The target is a BON domain-containing protein from Actinomycetes.

Target sequence: MERYEITVDSPVGPLALEALEGFEVVEISGGHSRLVGSVIDQAAFHGMLNRLHDLRLEIVEIHRMDDT

Starting antibody Fv, numbered sequentially along each chain: VH: EVQLLESGGGLVQPGGSLRLSCAASGFTIGSYIMSWVRQAPGKGLEWVSSIRGYSNKTYYADSVKGRFTISRDNSKNTLYLQMNSLRAEDTAVYYCARIGPPDEEELGALVVWGQGTTVTVSS VL: QAVLTQPASLSASPGASASLTCTLRSGINVGYQGIYWYQQKPGSPPQYLLRYLSDSLKQQGSGVPSRFSGSKDASANAGILLISGLQSEDEADYYCMIGGAKGDVFGGGTKLTVL

Modelled complex:
């Protein structure tokens, strides 16, 4: 499990979160959302990045956090 | 009722300029990703440009980069497309469209469309 | 090389089904793309039909009949729009789209004729 903090340039509500399995919105401020969550491996991480793009969410920042 | 109404189309010579307007009603334009999509006569849809909500970042199709500028005026609830250095291949119906935000039912789709405004570039 | 390729036309009988394909360019994996579908009738703007990523991540447009559905053919690297129980009002142009934060790409469109 690898943990990530991802900031996107739009508010993220409950419907968009259903597509971002394993992540929670920890802050919405200034039209940005901070998401925190875990992915199983690198393939799951790339799948999540594709979902962000599909939902029109532009990534501002990604931080890899401490592992589980 | 959510509506989009384009205007400003017309006949223009190659090398000329036009500014298209898209008046929004029933919602506040500044919170949404807004797009211009065009359709040449007898042809398919072509995405032209988008402006993102909140960040105001703008994006352009390669075919229009450096010639077209998307903008909006939140006090007038209006989206614009400034078109410079127009070419014959820019002849099309230009649609204004609203992208459903990630926190609404039609996530990421071009749901609300205007009726379009026609631009004809010819000598 | 076009990013999305659709056949120019398709004909089918009333009551039958039509399967409209949207093939992605080599190097873009259909499994990772949400495929958006739009219907356009002459003289009108396009209308959003549905989005399909997977059976668990799909969305029907508001008011769109359930006889419209999306799927994918991974071996063909294609999105599919299935229209069952064809009606004369389904005669239209159909566009697929992949969206993104930095821009959208449409297919060339398929003209569906209902004979």
């Amino acid at each position: 499990m690898e943990r990530y903090e991802i900031t996107v340039d739009s508010p993220v509500g409950p419907l968009a979160l259903e597509a971002l399995e394993g992540f929670e919105v920890v802050e919405i401020s200034g039209g940005h959302s901070r998401l925190v969550g875990s992915v199983i491996d690198q393939a799951a991480f790339h799948g999540m990045l594709n979902r962000l793009h599909d939902l029109r969410l532009e990534i501002v920042e990604i931080h890899r956090m401490d592992d589980t | 009722e959510v509506q989009l109404l384009e205007s400003g189309g017309g006949l223009v010579q190659p090398g000329g300029s036009l500014r298209l307007s898209c008046a929004a009603s029933g919602f506040t334009i500044g919170s949404y990703i807004m797009s211009w999509v065009r359709q040449a006569p007898g042809k398919g849809l072509e995405w032209v440009s988008s402006i993102r909500g909140y960040s105001n970042k703008t994006y352009y199709a390669d075919s229009v980069k450096g010639r077209f500028t998307i903008s909006r005026d939140n006090s007038k609830n209006t989206l614009y497309l400034q078109m410079n250095s127009l070419r014959a291949e820019d002849t099309a119906v230009y649609y204004c469209a609203r992208i459903g935000p990630p926190d609404e039912e039609e996530l990421g789709a071009l749901v609300v469309w205007g009726q379009g405004t026609t631009v004809t570039v010819s000598s | 090389q076009a990013v999305l390729t659709q056949p120019a036309s398709l004909s089918a009988s009333p009551g039958a089904s039509a399967s409209l394909t949207c093939t992605l360019r080599s190097g873009i994996n259909v499994g990772y793309q949400g495929i958006y579908w739009y219907q356009q009738k002459p003289g009108s703007p396009p209308q959003y039909l549905l989005r399909y990523l997977s059976d668990s991540l799909k969305q029907q447009g508001s008011g769109v009949p359930s006889r419209f559905s999306g799927s994918k053919d991974a071996s063909a690297n294609a999105g599919i729009l299935l229209i069952s129980g064809l009606q004369s009002e389904d005669e239209a142009d159909y566009y697929c789209m992949i969206g993104g934060a930095k821009g959208d790409v449409f297919g060339g469109g398929t003209k569906l004729t209902v004979l």

All structures and effects on binding described here are computed estimates, untested by experiment.

How would heavy-chain S55A with light-chain G100S change the starting antibody's engagement with the target?

Result: It weakens predicted engagement, so the starting design remains the current lead. Heavy-chain Ser55 only grazes target Asp9, as light-chain Gly100 does target His53. The variant cannot be placed reliably on the target, and such faint contacts do not explain why.

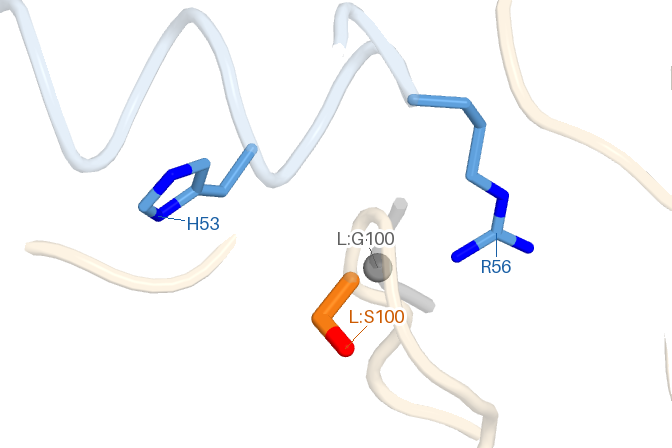
Light-chain G100S near target His53 and Arg56, with the old side chain gray, the new one orange and target residues blue. Here and below, any dashes link polar atoms that lie close in one sampled model; only those that persist from model to model count as bonds in the text.

Hypothetically, would heavy-chain R52Q with light-chain D104N make the current lead worse at binding or better?

Result: Far worse, by prediction. Heavy-chain Arg52 forms salt bridges with target Asp9 and Glu58 and hydrogen-bonds to the backbone of target Arg56, whose side chain pairs with light-chain Asp104. Both replacements are neutral amides, and no dependable binding mode emerges. Lost charge pairing is the likely cause.

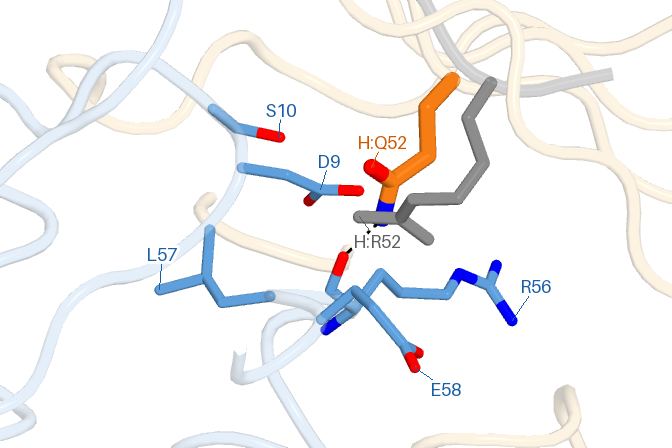
Heavy-chain R52Q beside target Asp9, Arg56 and Glu58.

Suppose someone swapped in heavy-chain Y59H/I99S. Would that be an upgrade for binding?

Result: No, a predicted downgrade. Heavy-chain Tyr59 hydrogen-bonds to target Glu58, and heavy-chain Ile99 rests against target Arg56. The variant's placement is uncertain, but histidine may fall short of where the tyrosine hydroxyl reaches, and serine offers little of isoleucine's nonpolar surface.

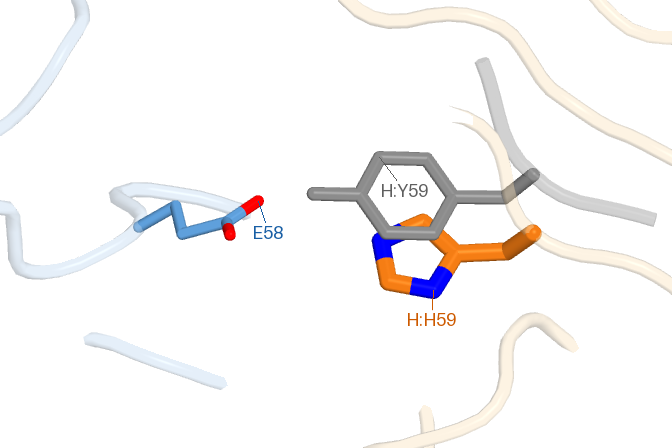
Heavy-chain Y59H beside target Glu58.

How would heavy-chain Y54G/G108H alter engagement with the target?

Result: It greatly weakens modelled engagement, leaving no convincing complex. The ring of heavy-chain Tyr54 lies against target Pro11 and Gly31, a contact glycine cannot supply. Heavy-chain Gly108 hydrogen-bonds through its backbone to target Arg56, and a side chain may obstruct that close approach. Either replacement could be responsible.

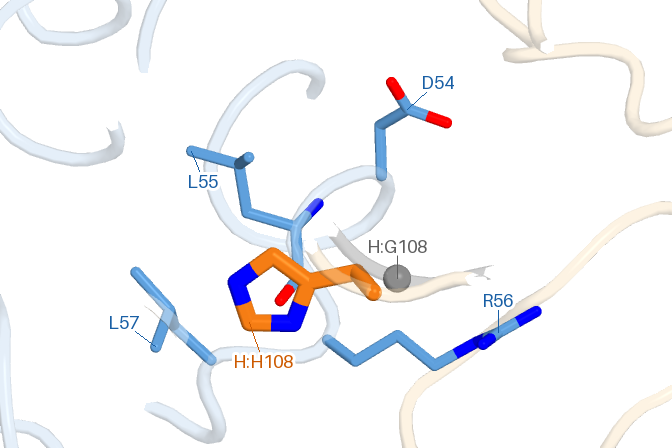
Heavy-chain G108H near target Asp54, Leu55, Arg56 and Leu57.

Would heavy-chain R52N with light-chain G100Y make binding worse or better?

Result: Far worse in the prediction, with no settled position on the target. Asparagine has neither the reach nor the charge with which heavy-chain Arg52 joins target Asp9 and Glu58. Tyrosine also adds bulk where light-chain Gly100 skims target His53, so crowding may contribute.

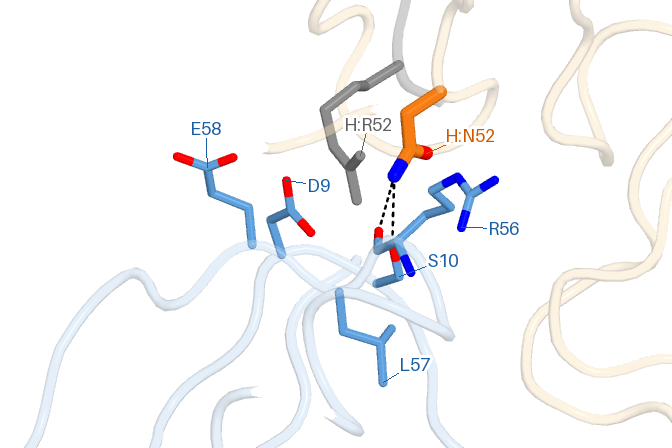
Heavy-chain R52N with target Asp9, Arg56 and Glu58.

Suppose the current lead received heavy-chain K57Y/G108W. Would that be an upgrade?

Result: No, a large computed downgrade. Heavy-chain Lys57 forms a salt bridge with target Glu58, which uncharged tyrosine cannot maintain. Tryptophan puts the largest side chain where heavy-chain Gly108 approaches target Arg56. No reliable complex is found, plausibly reflecting lost charge, crowding or both.

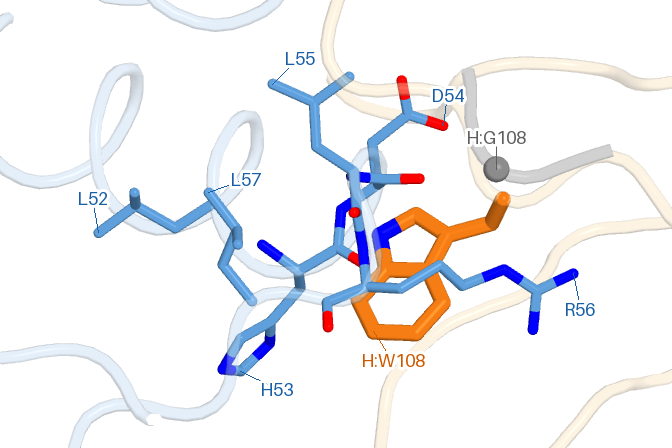
Heavy-chain G108W, laid onto the current lead's pose, near target Asp54, Leu55 and Arg56.

What would heavy-chain R52G/E105L do to engagement?

Result: It sharply weakens predicted engagement, and the binding mode becomes unclear. Heavy-chain Glu105 only brushes target Leu15, so suspicion falls on removing heavy-chain Arg52 and its salt bridges. Glutamine, asparagine and glycine there all accompany large losses, although each comes with another replacement.

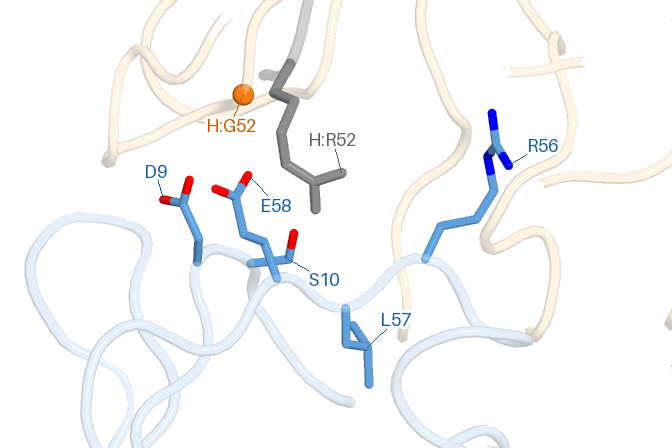
Heavy-chain R52G facing target Asp9, Arg56 and Glu58.

Hypothetically, would heavy-chain Y54S with light-chain G100W leave the antibody worse at binding or better?

Result: Worse, as modelled. Serine keeps a hydroxyl but gives up the ring that heavy-chain Tyr54 sets against target Pro11 and Gly31. Tryptophan may also be too large for the space near target His53. Without a trustworthy structure of the complex, both explanations remain inferences.

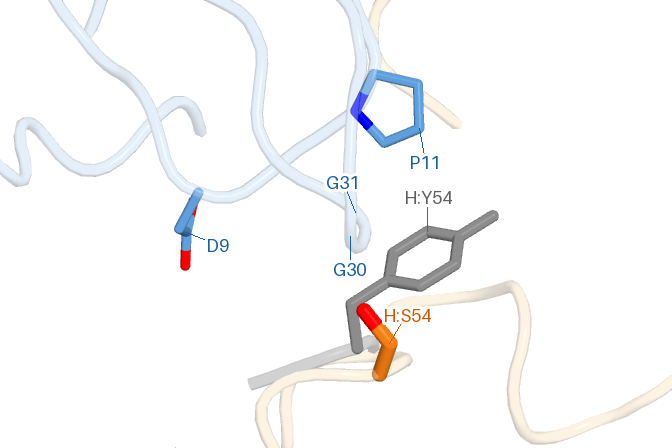
Heavy-chain Y54S, laid onto the current lead's pose, near target Pro11 and Gly31.

Suppose someone introduced heavy-chain L107G with light-chain Y32W. Would binding get an upgrade?

Result: Yes, a predicted upgrade, and this variant becomes the current lead. In CDR-L1, light-chain Trp32 keeps tyrosine's contact with target Asn50 and extends its larger ring to target His46. In CDR-H3, heavy-chain Gly107 gives up leucine's packing against target Ala16 and Leu55, merely grazing target Asp54 and Leu55.

Nearby, heavy-chain Asp103 gains a hydrogen bond to the backbone of target Ala16, while heavy-chain Arg52 loses its packing against target Asp9 but keeps the salt bridge. The benefit could come from the broader ring, a resettled heavy-chain loop or both.

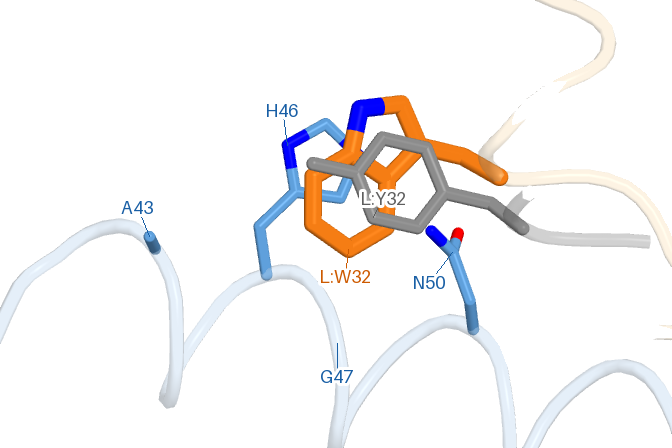
Light-chain Y32W beside target His46 and Asn50.

How would heavy-chain Y54G with light-chain W32F change the current lead's engagement?

Result: It greatly weakens computed engagement, with no dependable placement. Glycine removes the heavy-chain ring that covers target Pro11 and Gly31. Phenylalanine remains aromatic, but may be too small to span target His46 and Asn50 as light-chain Trp32 does.

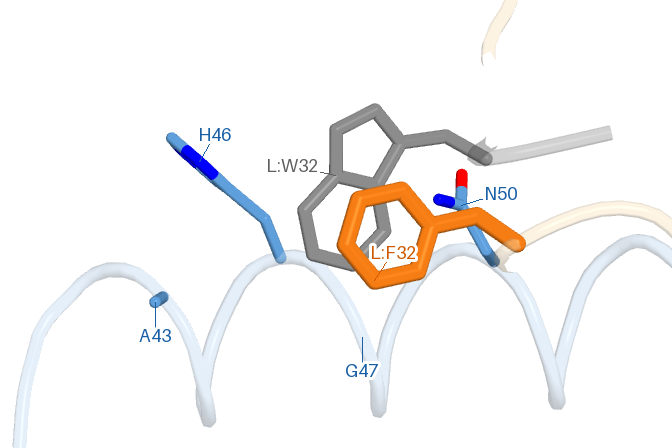
Light-chain W32F beside target His46 and Asn50.

Would heavy-chain Y54L/E104Y make this antibody a worse binder or a better one?

Result: Far worse, by prediction, and its position on the target is unresolved. Leucine is hydrophobic but lacks the flat face of heavy-chain Tyr54, a shape that often suits prolines such as target Pro11. Heavy-chain Glu104 has only marginal contact with target Leu15, though a tyrosine there might disturb the loop.

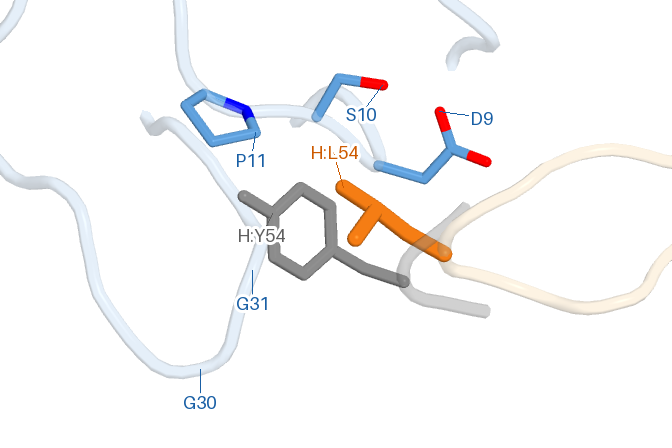
Heavy-chain Y54L near target Pro11 and Gly31.

Suppose someone swapped in light-chain Q33R/G100A. Would that be an upgrade for binding?

Result: Yes, a modelled upgrade, and both replacements join the current lead. Light-chain Gln33 scarcely reaches target His53 and Asp54, whereas the longer, positive arginine lies against target Asn50 and forms a salt bridge with target Asp54. Light-chain Ala100 preserves the backbone hydrogen bond to target Arg56 that glycine makes in the preceding lead.

Elsewhere, light-chain Leu53 gains packing against target Arg51, and light-chain Gly99 loses a backbone hydrogen bond to target His53. The new charge pair is a plausible source of the gain, but its effect is not isolated.

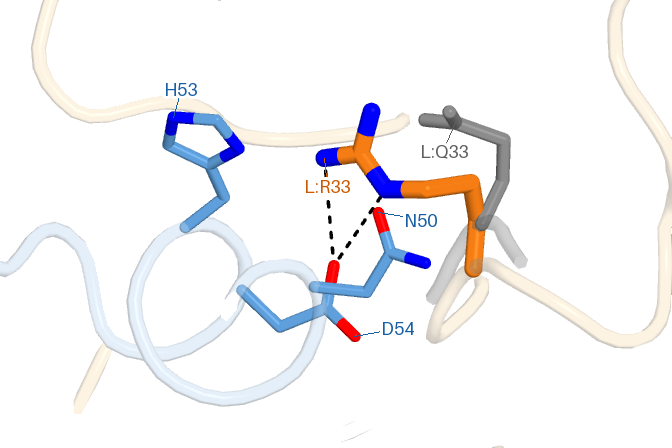
Light-chain Q33R with target Asn50, His53 and Asp54.

How would light-chain W32H/D104Y affect engagement with the target?

Result: It severely weakens predicted engagement, yielding no credible complex. In the current lead, light-chain Trp32 only skims target Asn50 and Asp54, while light-chain Asp104 still pairs with target Arg56. Losing that negative charge seems the likelier cause, consistent with the variant containing light-chain D104N.

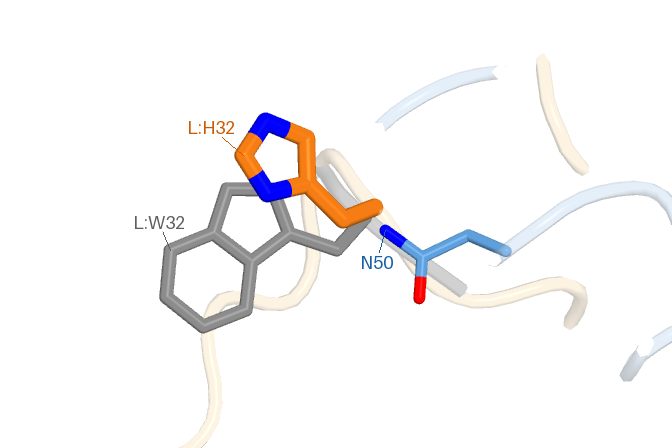
Light-chain W32H, laid onto the current lead's pose, near target Asn50.

Hypothetically, would heavy-chain G108S with light-chain L53G make binding worse or better?

Result: Far worse, as computed, with no clear binding mode. Glycine removes the side chain that light-chain Leu53 rests against target Arg51. At heavy-chain position 108, even small serine accompanies a large loss, suggesting that the backbone hydrogen bond to target Arg56 may depend on glycine's compactness or flexibility.

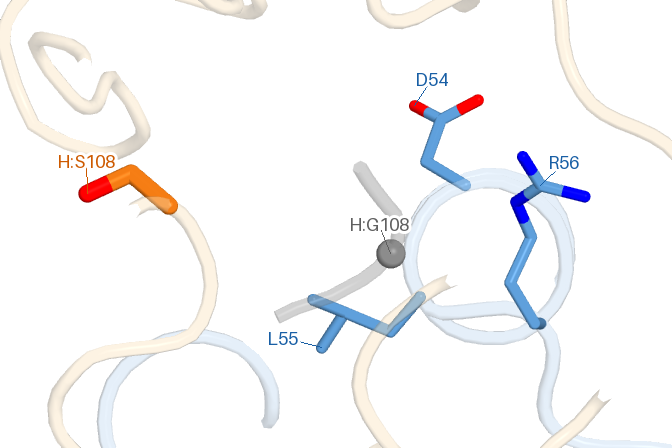
Heavy-chain G108S, laid onto the current lead's pose, near target Asp54, Leu55 and Arg56.

Suppose the current lead took on heavy-chain Y54G with light-chain A100R. Would that be an upgrade?

Result: No, a large predicted downgrade. Neither new residue holds a consistent contact with the target. The packing of heavy-chain Tyr54 against target Pro11 and Gly31 disappears, as does the backbone hydrogen bond from light-chain Ala100 to target Arg56. Light-chain Leu57 gains contact with target Arg51, apparently too little to compensate.

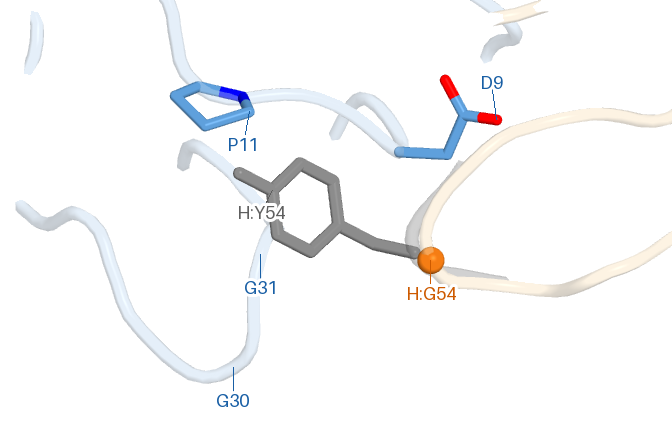
Heavy-chain Y54G near target Asp9, Pro11, Gly30 and Gly31.

How would light-chain G34A/A101S change the antibody's engagement?

Result: It strengthens predicted engagement, and both replacements are kept. Light-chain Ala34 retains glycine's backbone hydrogen bond to target Asp54 and now also packs against that residue. Light-chain Ser101 trades alanine's packing against target Glu58 for glancing contact with target His53 and Glu58. The added methyl group of light-chain Ala34 may fill a small gap, though neither replacement is tested alone.

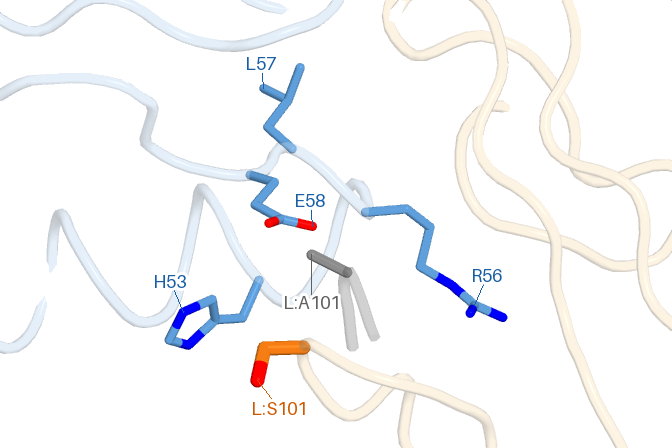
Light-chain A101S near target His53, Arg56, Leu57 and Glu58.

This variant is the best overall and is predicted to bind far better than the start. It carries heavy-chain L107G and light-chain Y32W/Q33R/G34A/G100A/A101S, and its interface is modelled with confidence.

Final sequence: VH: EVQLLESGGGLVQPGGSLRLSCAASGFTIGSYIMSWVRQAPGKGLEWVSSIRGYSNKTYYADSVKGRFTISRDNSKNTLYLQMNSLRAEDTAVYYCARIGPPDEEEGGALVVWGQGTTVTVSS VL: QAVLTQPASLSASPGASASLTCTLRSGINVGWRAIYWYQQKPGSPPQYLLRYLSDSLKQQGSGVPSRFSGSKDASANAGILLISGLQSEDEADYYCMIGASKGDVFGGGTKLTVL

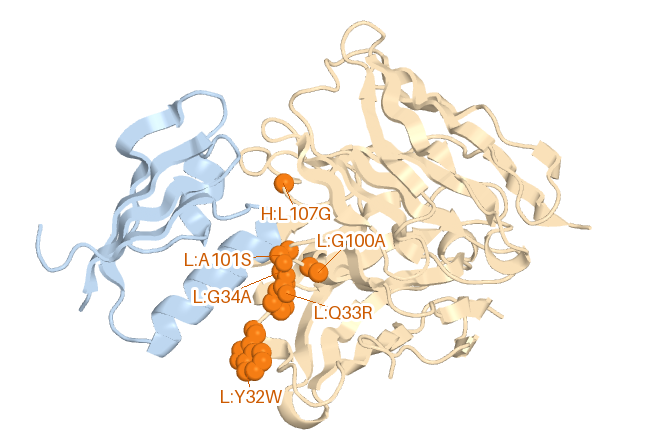
The whole final complex, with the target pale blue, the antibody pale orange and side chains that differ from the start as orange spheres.

What does this target want from a binder? Because the replacements come in pairs, preferences at single positions are inferences. Above all, the predictions favor matched charges. Long, positive heavy-chain Arg52 meets target Asp9 and Glu58, with heavy-chain Lys57 and the hydroxyl of heavy-chain Tyr59 also holding that glutamate. Negative light-chain Asp104 meets target Arg56, and positive light-chain Arg33 meets target Asp54.

Around those charges, the predictions favor an aromatic ring at heavy-chain 54 against target Pro11, tryptophan at light-chain 32, and nonpolar side chains at heavy-chain 99 and light-chain 53 against target Arg56 and Arg51, respectively. Heavy-chain Asp103 adds hydrogen bonds to the backbone of target Gly13, Leu15 and Ala16. Where the antibody's own backbone comes close, small residues fare best: glycine at heavy-chain 107 and 108, and alanine at light-chain 34 and 100.

The predictions argue against neutralizing the charge pairs, removing the ring of heavy-chain Tyr54, adding a side chain at heavy-chain 108 or placing a bulky one at light-chain 100.